The target is a methyltransferase type 12 domain-containing protein.

Target sequence: MALLRSTIDPDREAADLRAYLGDAYDHERLVHYEAQLETELADIGDEQALYRRSVGYLYNLTAFAMTGTKDPYREWIDAALPAGGRLVDVGCGIGADGLALMRGGGHQVTFADFDNPSVAYLRTRLAALGEAGAAARIVDLDRESLPDGHDLAYAFDVLEHVEEPFALLASMEAAADLVLVNLLEPEPGETALHHELPVRDLLDHATARGLVRYRRFHGGRSHLVLYRGGAPAQSLGLAARLRSRAVRLRGARATG

Starting nanobody, numbered sequentially along the chain: EVQLQASGGGLVQAGGSLRLSCAASGRTRGIYATAWFRQAPGKEREFVTAIKWLGGITSYTDSVKGRFTISRDNAKNTVYLEMNSLKPEDTAVYYCATSTFPGASDVSRQSLYEYWGQGTQVTVSS

The two are predicted to dock like this:
Amino acid sequence: MALLRSTIDPDREAADLRAYLGDAYDHERLVHYEAQLETELADIGDEQALYRRSVGYLYNLTAFAMTGTKDPYREWIDAALPAGGRLVDVGCGIGADGLALMRGGGHQVTFADFDNPSVAYLRTRLAALGEAGAAARIVDLDRESLPDGHDLAYAFDVLEHVEEPFALLASMEAAADLVLVNLLEPEPGETALHHELPVRDLLDHATARGLVRYRRFHGGRSHLVLYRGGAPAQSLGLAARLRSRAVRLRGARATG
Amino acid sequence: EVQLQASGGGLVQAGGSLRLSCAASGRTRGIYATAWFRQAPGKEREFVTAIKWLGGITSYTDSVKGRFTISRDNAKNTVYLEMNSLKPEDTAVYYCATSTFPGASDVSRQSLYEYWGQGTQVTVSS
């Protein structure tokens, strides 16, 4: 049984948010975050405006971090880079995953997102870490491309929110030797924040580049996909293509 | 990756009480919500109650409010359903179900739940 090193402490996540918001902290927003998000989205009427401007969304991201839903995703990073590595956290939000990977996994993290209230909160969290936090880099995706030279780029719960998921994967592939993403199957009655993601086409893409690891989680709703990035290689040779397809077949039959 | 074992069903007279248990194993830290559904013979499965693991927020269908109480024991990874003042119309197979996908505001939807227990029979005699 593999042990997750890059853990998130739920009590710390809630306490950090309370400290950051001070007198503005509203515990009812954290506990009822789902209903509050629906109300705020209805008022704003624009998903992109919500992500770019909402302080209220810090509650949702904090509550998500507290659930442990992404524990297996970080576990895969720790396993792929057991001595620590240079990571890019794409669509980092409040940075909960990246901070856990820095603390517990010994990784060096570049955080990439738009400049928004979540990133402003992340900056305070990094400042509280002193020199370790100062070593982290934040990239504003409106102003810069992802920097290259990383071991692994990951995006968790991001691709279903972007209009051009293949373009985002291409950016991640250019930035890192390995790419790790979760691909969410569409679900009837899901929140208005999710797009219908072309999961098979994206998985075909990852398979063609060379799958390293593949499993389905959360009842098959989330496809966790680790595959080769970096400069485009020649077409995979027959043996490499067969290995990649074998990884896919085994993952399709296993539930994680 | 979550396995559920529902238990505690049985035969009881109207007005009586039962306590159902739903024990979870596997990757239980990722559980977002646990619910009880029930299905009487020849009827559609219907929502009874749910508890969100963050904050312990509960929801109940109207017909059981005041009579049923859902609770959780995080140390045992177990959710309980205390059923009091039972009526013959409560007769059904009771299923527990969990979701590991956060963010749903309406926890009464069956499609939210990926993992289901085998069910336990509750029979209330008149």

All structures and effects described here come from a structural model, and are plausible predictions that no experiment has checked.

## Step 1: Gly30, Leu54 and Gly103

Changing glycine 30 to asparagine (CDR1), leucine 54 to histidine (CDR2) and glycine 103 to aspartate (CDR3) is predicted to weaken binding greatly. In the starting design, our incumbent, Leu54 rests against the target's Tyr33, Ala63 and Met66, while both glycines only graze the target. Histidine may be too polar for that hydrophobic patch, but the variant cannot be placed reliably and no single substitution can be blamed.

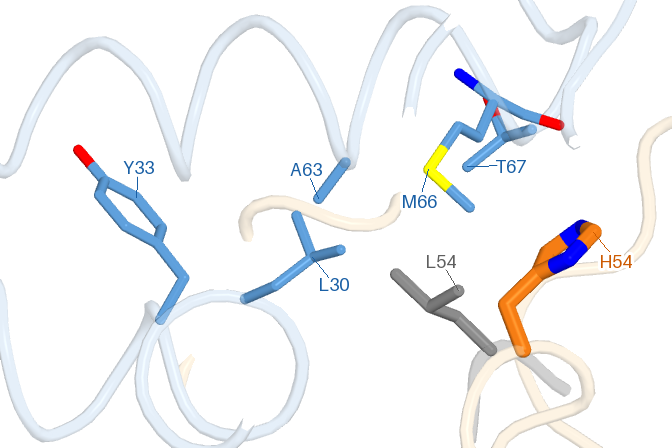
Leucine 54 to histidine near target Tyr33, Ala63 and Met66, with the old side chain gray, the new one orange and target residues blue. Here and below, any dashes link polar atoms that lie close in one sampled model; the text counts only contacts that most of the models share.

## Step 2: Arg29

Substituting arginine 29 to histidine in CDR1 brings a large predicted weakening of binding. The arginine forms a salt bridge with the target's Asp71 and a hydrogen bond to its Ile8 backbone. Histidine, shorter and mostly neutral, probably cannot replace that charge pair, and no dependable pose emerges.

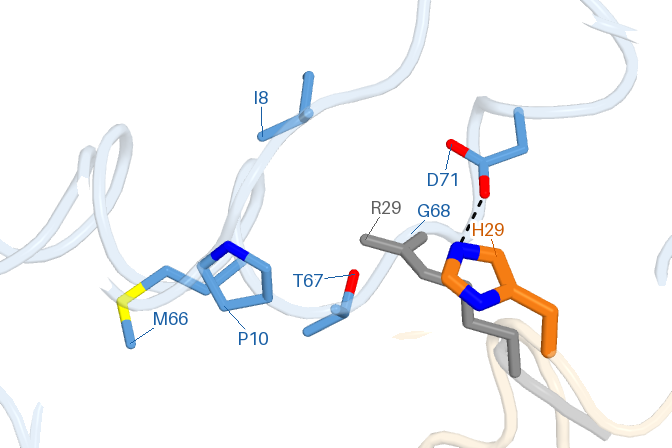
Arginine 29 to histidine near target Ile8 and Asp71.

## Step 3: Arg29

Arginine 29 to phenylalanine is also predicted to weaken binding sharply. The ring offers neither a charge for the target's Asp71 nor a hydrogen bond donor for its Ile8 backbone, which may explain why the model finds no convincing placement.

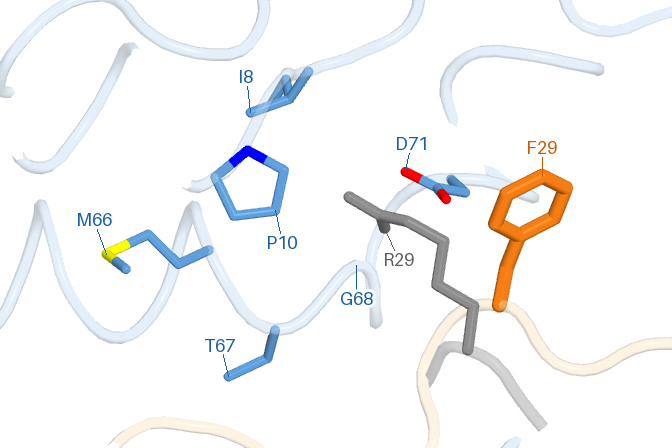
Arginine 29 to phenylalanine near target Ile8 and Asp71.

## Step 4: Arg109

With arginine 109 to glutamine in CDR3, binding is predicted to weaken. The arginine only brushes the target's Pro188 and Gly189, so its contacts do not explain the result or the variant's uncertain pose. Its charge might help at a distance, given the target's nearby Glu190.

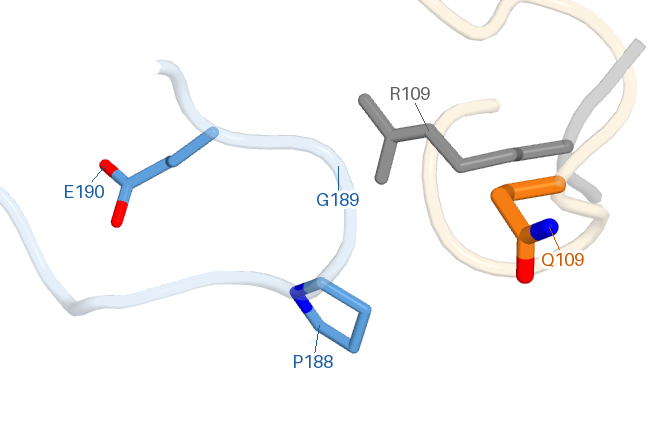
Arginine 109 to glutamine near target Pro188, Gly189 and Glu190.

## Step 5: Ser105

Serine 105 to leucine in CDR3 leaves predicted binding about the same. Leucine packs against the target's Glu34 and Glu38, which serine scarcely reaches. Elsewhere, gains and losses may cancel: the binder's Gly103 gains a backbone hydrogen bond to target Tyr33, for example, while its Glu114 loses a salt bridge to target Arg221. The incumbent keeps serine.

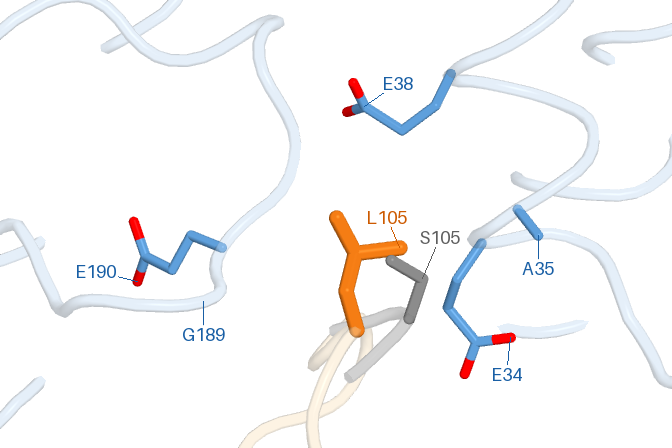
Serine 105 to leucine near target Glu34 and Glu38.

## Step 6: Pro102

Proline 102 to valine in CDR3 is predicted to weaken binding severely. Proline nestles against the target's Phe64 and Thr69, whereas the variant has no trustworthy pose. Valine is similarly small and nonpolar, so the ring's shape or its restraint of the backbone probably matters.

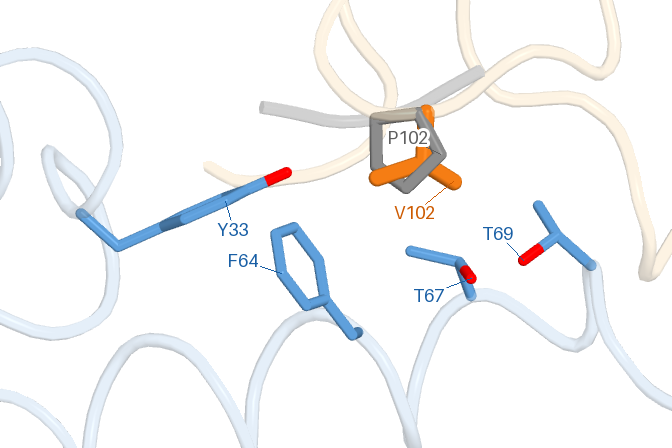
Proline 102 to valine near target Phe64 and Thr69.

## Step 7: Arg29, Ala104 and Tyr115

Together, arginine 29 to aspartate and the CDR3 substitutions alanine 104 to leucine and tyrosine 115 to arginine weaken predicted binding greatly. Aspartate would put a like charge beside the target's Asp71. Tyr115 lies against target His218 and hydrogen bonds to the Gly219 backbone, while Ala104 hardly meets target Glu34. The variant's placement is unclear, and the three effects cannot be separated.

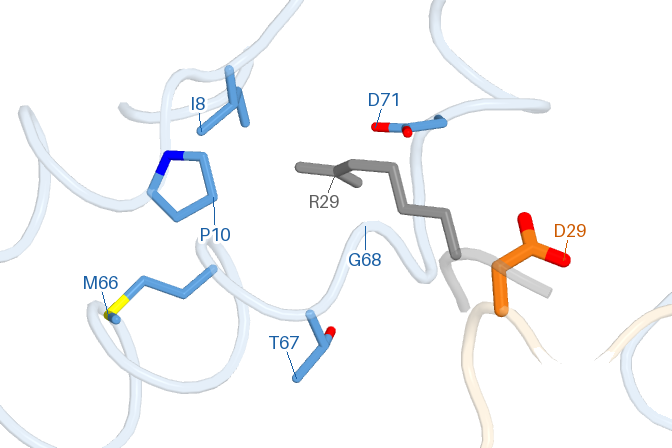
Arginine 29 to aspartate near target Ile8 and Asp71.

## Step 8: Arg29

For arginine 29 to tyrosine, the prediction is much weaker binding. Tyrosine can donate a hydrogen bond, yet no reliable pose results. As with histidine and phenylalanine, the likely shortfall is a long, positively charged side chain to pair with the target's Asp71.

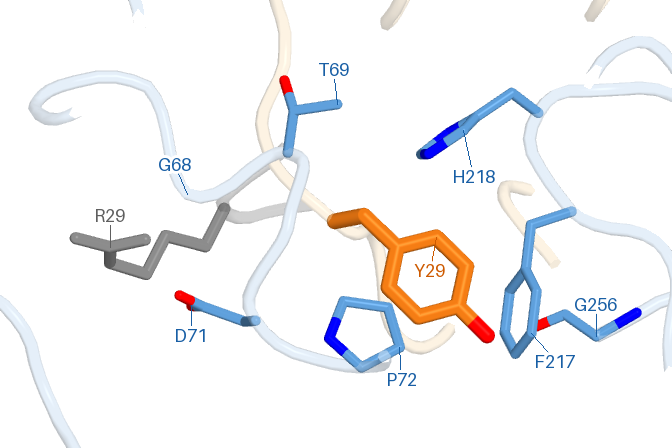
Arginine 29 to tyrosine, overlaid on the earlier design's pose, near target Gly68, Asp71 and Pro72.

## Step 9: Ala104

Alanine 104 to arginine in CDR3 is predicted to strengthen binding. Alanine just skims the target's Glu34, whereas arginine reaches the target's Glu187 and Glu190 and forms salt bridges with both. The gain probably comes from engaging acidic side chains beyond a methyl group's reach. This variant becomes the incumbent.

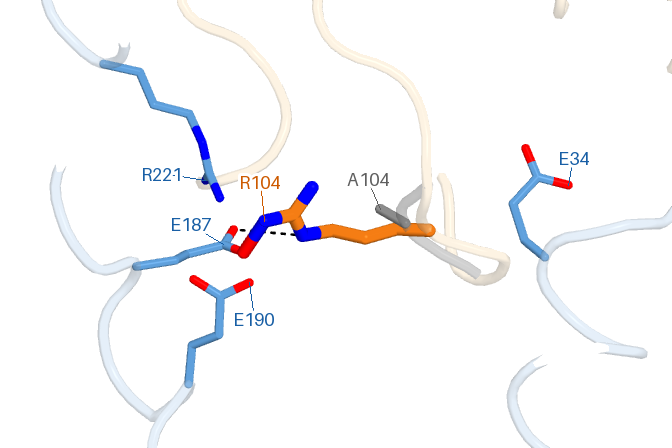
Alanine 104 to arginine near target Glu34, Glu187, Glu190 and Arg221.

## Step 10: Arg29, Lys52 and Leu112

Combining arginine 29 to leucine, lysine 52 to proline (CDR2) and leucine 112 to phenylalanine (CDR3) is predicted to weaken binding drastically. Two salt bridges become impossible: binder Arg29 to target Asp71, and binder Lys52 to target Glu34. Proline may also distort CDR2, while Leu112 has only a glancing contact with target Glu187. The pose is unresolved, as is each substitution's share of the loss.

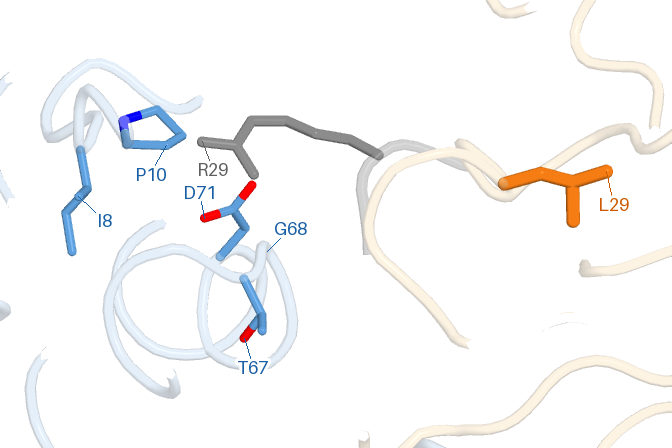
Arginine 29 to leucine, overlaid on the earlier design's pose, near target Ile8, Gly68 and Asp71.

## Step 11: Leu112

Leucine 112 to serine makes little difference to predicted binding. The faint contact with the target's Glu187 disappears and nothing consistent replaces it, suggesting that this side chain contributes little. The incumbent retains leucine.

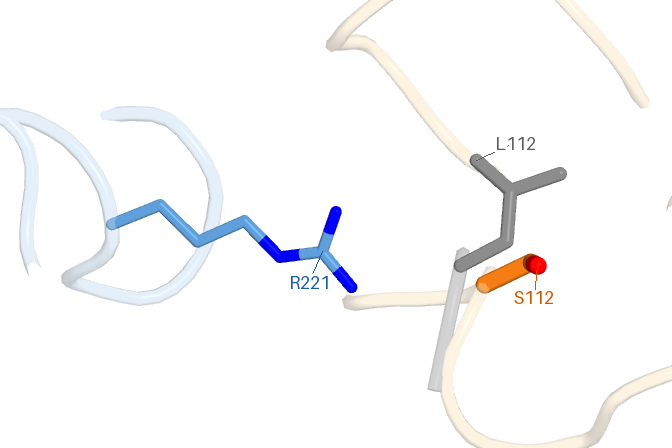
Leucine 112 to serine near target Arg221.

## Step 12: Gly30

Binding is predicted to strengthen with glycine 30 to threonine in CDR1. Threonine packs against the target's loop residues Gly68 and Thr69, which glycine only brushes, and plausibly fills a small gap. The binder's Arg29 loses its hydrogen bond to the target's Ile8 backbone, so that bond appears dispensable. Thr30 joins Arg104 in the incumbent.

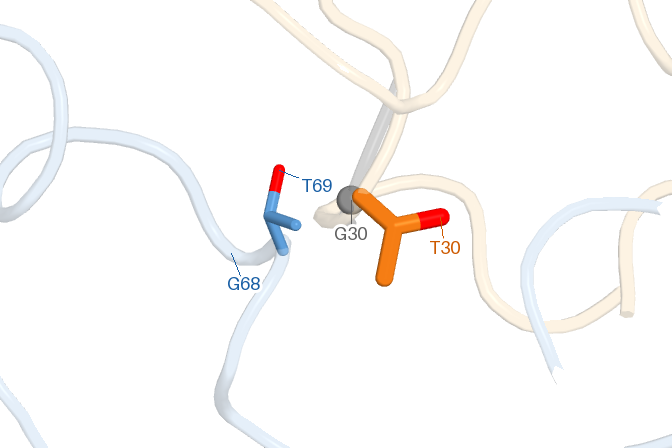
Glycine 30 to threonine near target Gly68 and Thr69.

## Step 13: Tyr32, Phe101 and Ser105

Tyrosine 32 to asparagine (CDR1), with phenylalanine 101 to leucine and serine 105 to threonine (both CDR3), is predicted to strengthen binding. Position 32 gives up a hydrogen bond to target Glu34 and now just grazes target Thr67. Position 101 shifts its packing from target Leu184 to His218 and Arg221.

In the incumbent, Ser105 already hydrogen bonds to target Glu38 and packs against Glu34 and Ala35. Threonine keeps the bond and packs against both glutamates. A closer fit of CDR3 may outweigh the lost bond, although no substitution can be credited alone. All three are carried forward.

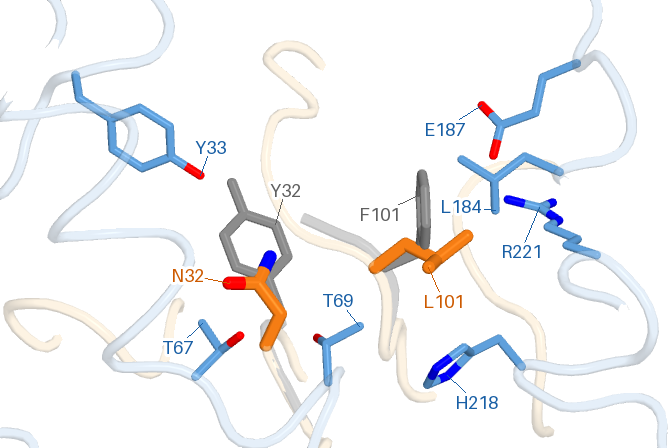
Phenylalanine 101 to leucine and tyrosine 32 to asparagine near target Thr67, Leu184, His218 and Arg221.

## Step 14: Glu114

Predicted binding is essentially unchanged by glutamate 114 to aspartate in CDR3. The shorter acid stops packing against the target's Arg221 but keeps the salt bridge to it, along with packing on target His218 and Gly219. Charge seems to matter more than length here. Glutamate stays.

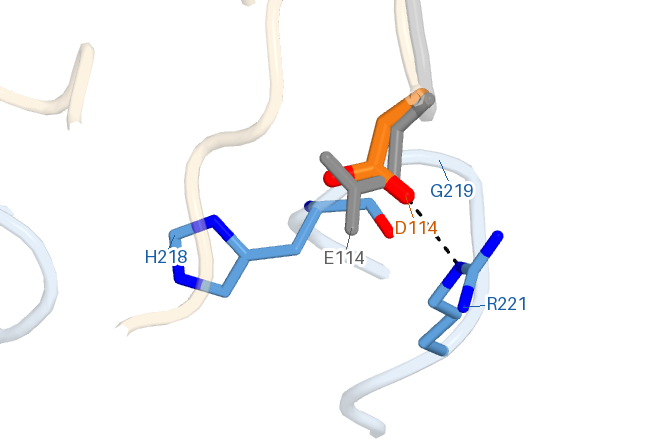
Glutamate 114 to aspartate near target His218, Gly219 and Arg221.

## What this target wants

The best design is the incumbent from step 13, carrying Thr30, Asn32, Leu101, Arg104 and Thr105. Its interface is confidently modelled, and it is predicted to bind far more strongly than the starting nanobody.

Final sequence: EVQLQASGGGLVQAGGSLRLSCAASGRTRTINATAWFRQAPGKEREFVTAIKWLGGITSYTDSVKGRFTISRDNAKNTVYLEMNSLKPEDTAVYYCATSTLPGRTDVSRQSLYEYWGQGTQVTVSS

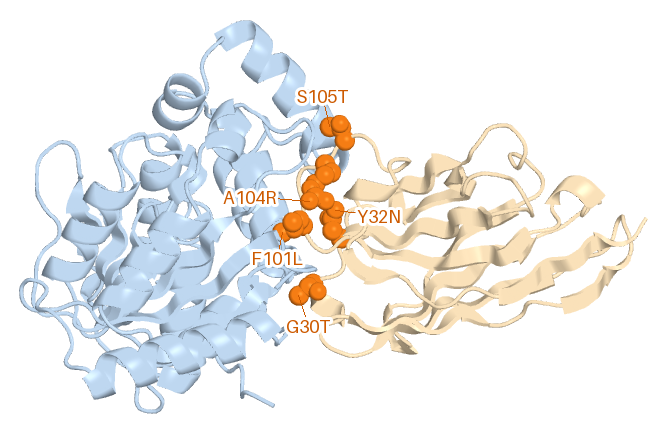
The final complex, with the target pale blue, the binder pale orange and side chains that differ from the start as orange spheres.

The predictions favor positive charges facing the target's acids. The evidence is clearest for binder Arg29 at target Asp71 and binder Arg104 at target Glu187, although Arg104 also sits near the like-charged target Arg221. Binder Arg27 and Lys52 pair with target Glu75 and Glu34, but neither is tested alone. Opposite target Arg221, either acid serves at position 114.

They also favor compact packing by binder Pro102 against target Phe64 and Thr69, and by binder Thr30 against target Gly68 and Thr69. With less direct evidence, the modelled interface uses nonpolar binder Trp53 and Leu54 around target Met66, binder Thr100, Leu101 and Tyr115 around target His218, and a small hydroxyl side chain at 105 for target Glu38.

The substitutions to avoid, on these predictions, are those that remove the charge at 29, replace the proline at 102 or swap Arg109 for glutamine. Leucine at 105 and serine at 112 are tolerated but offer no predicted gain.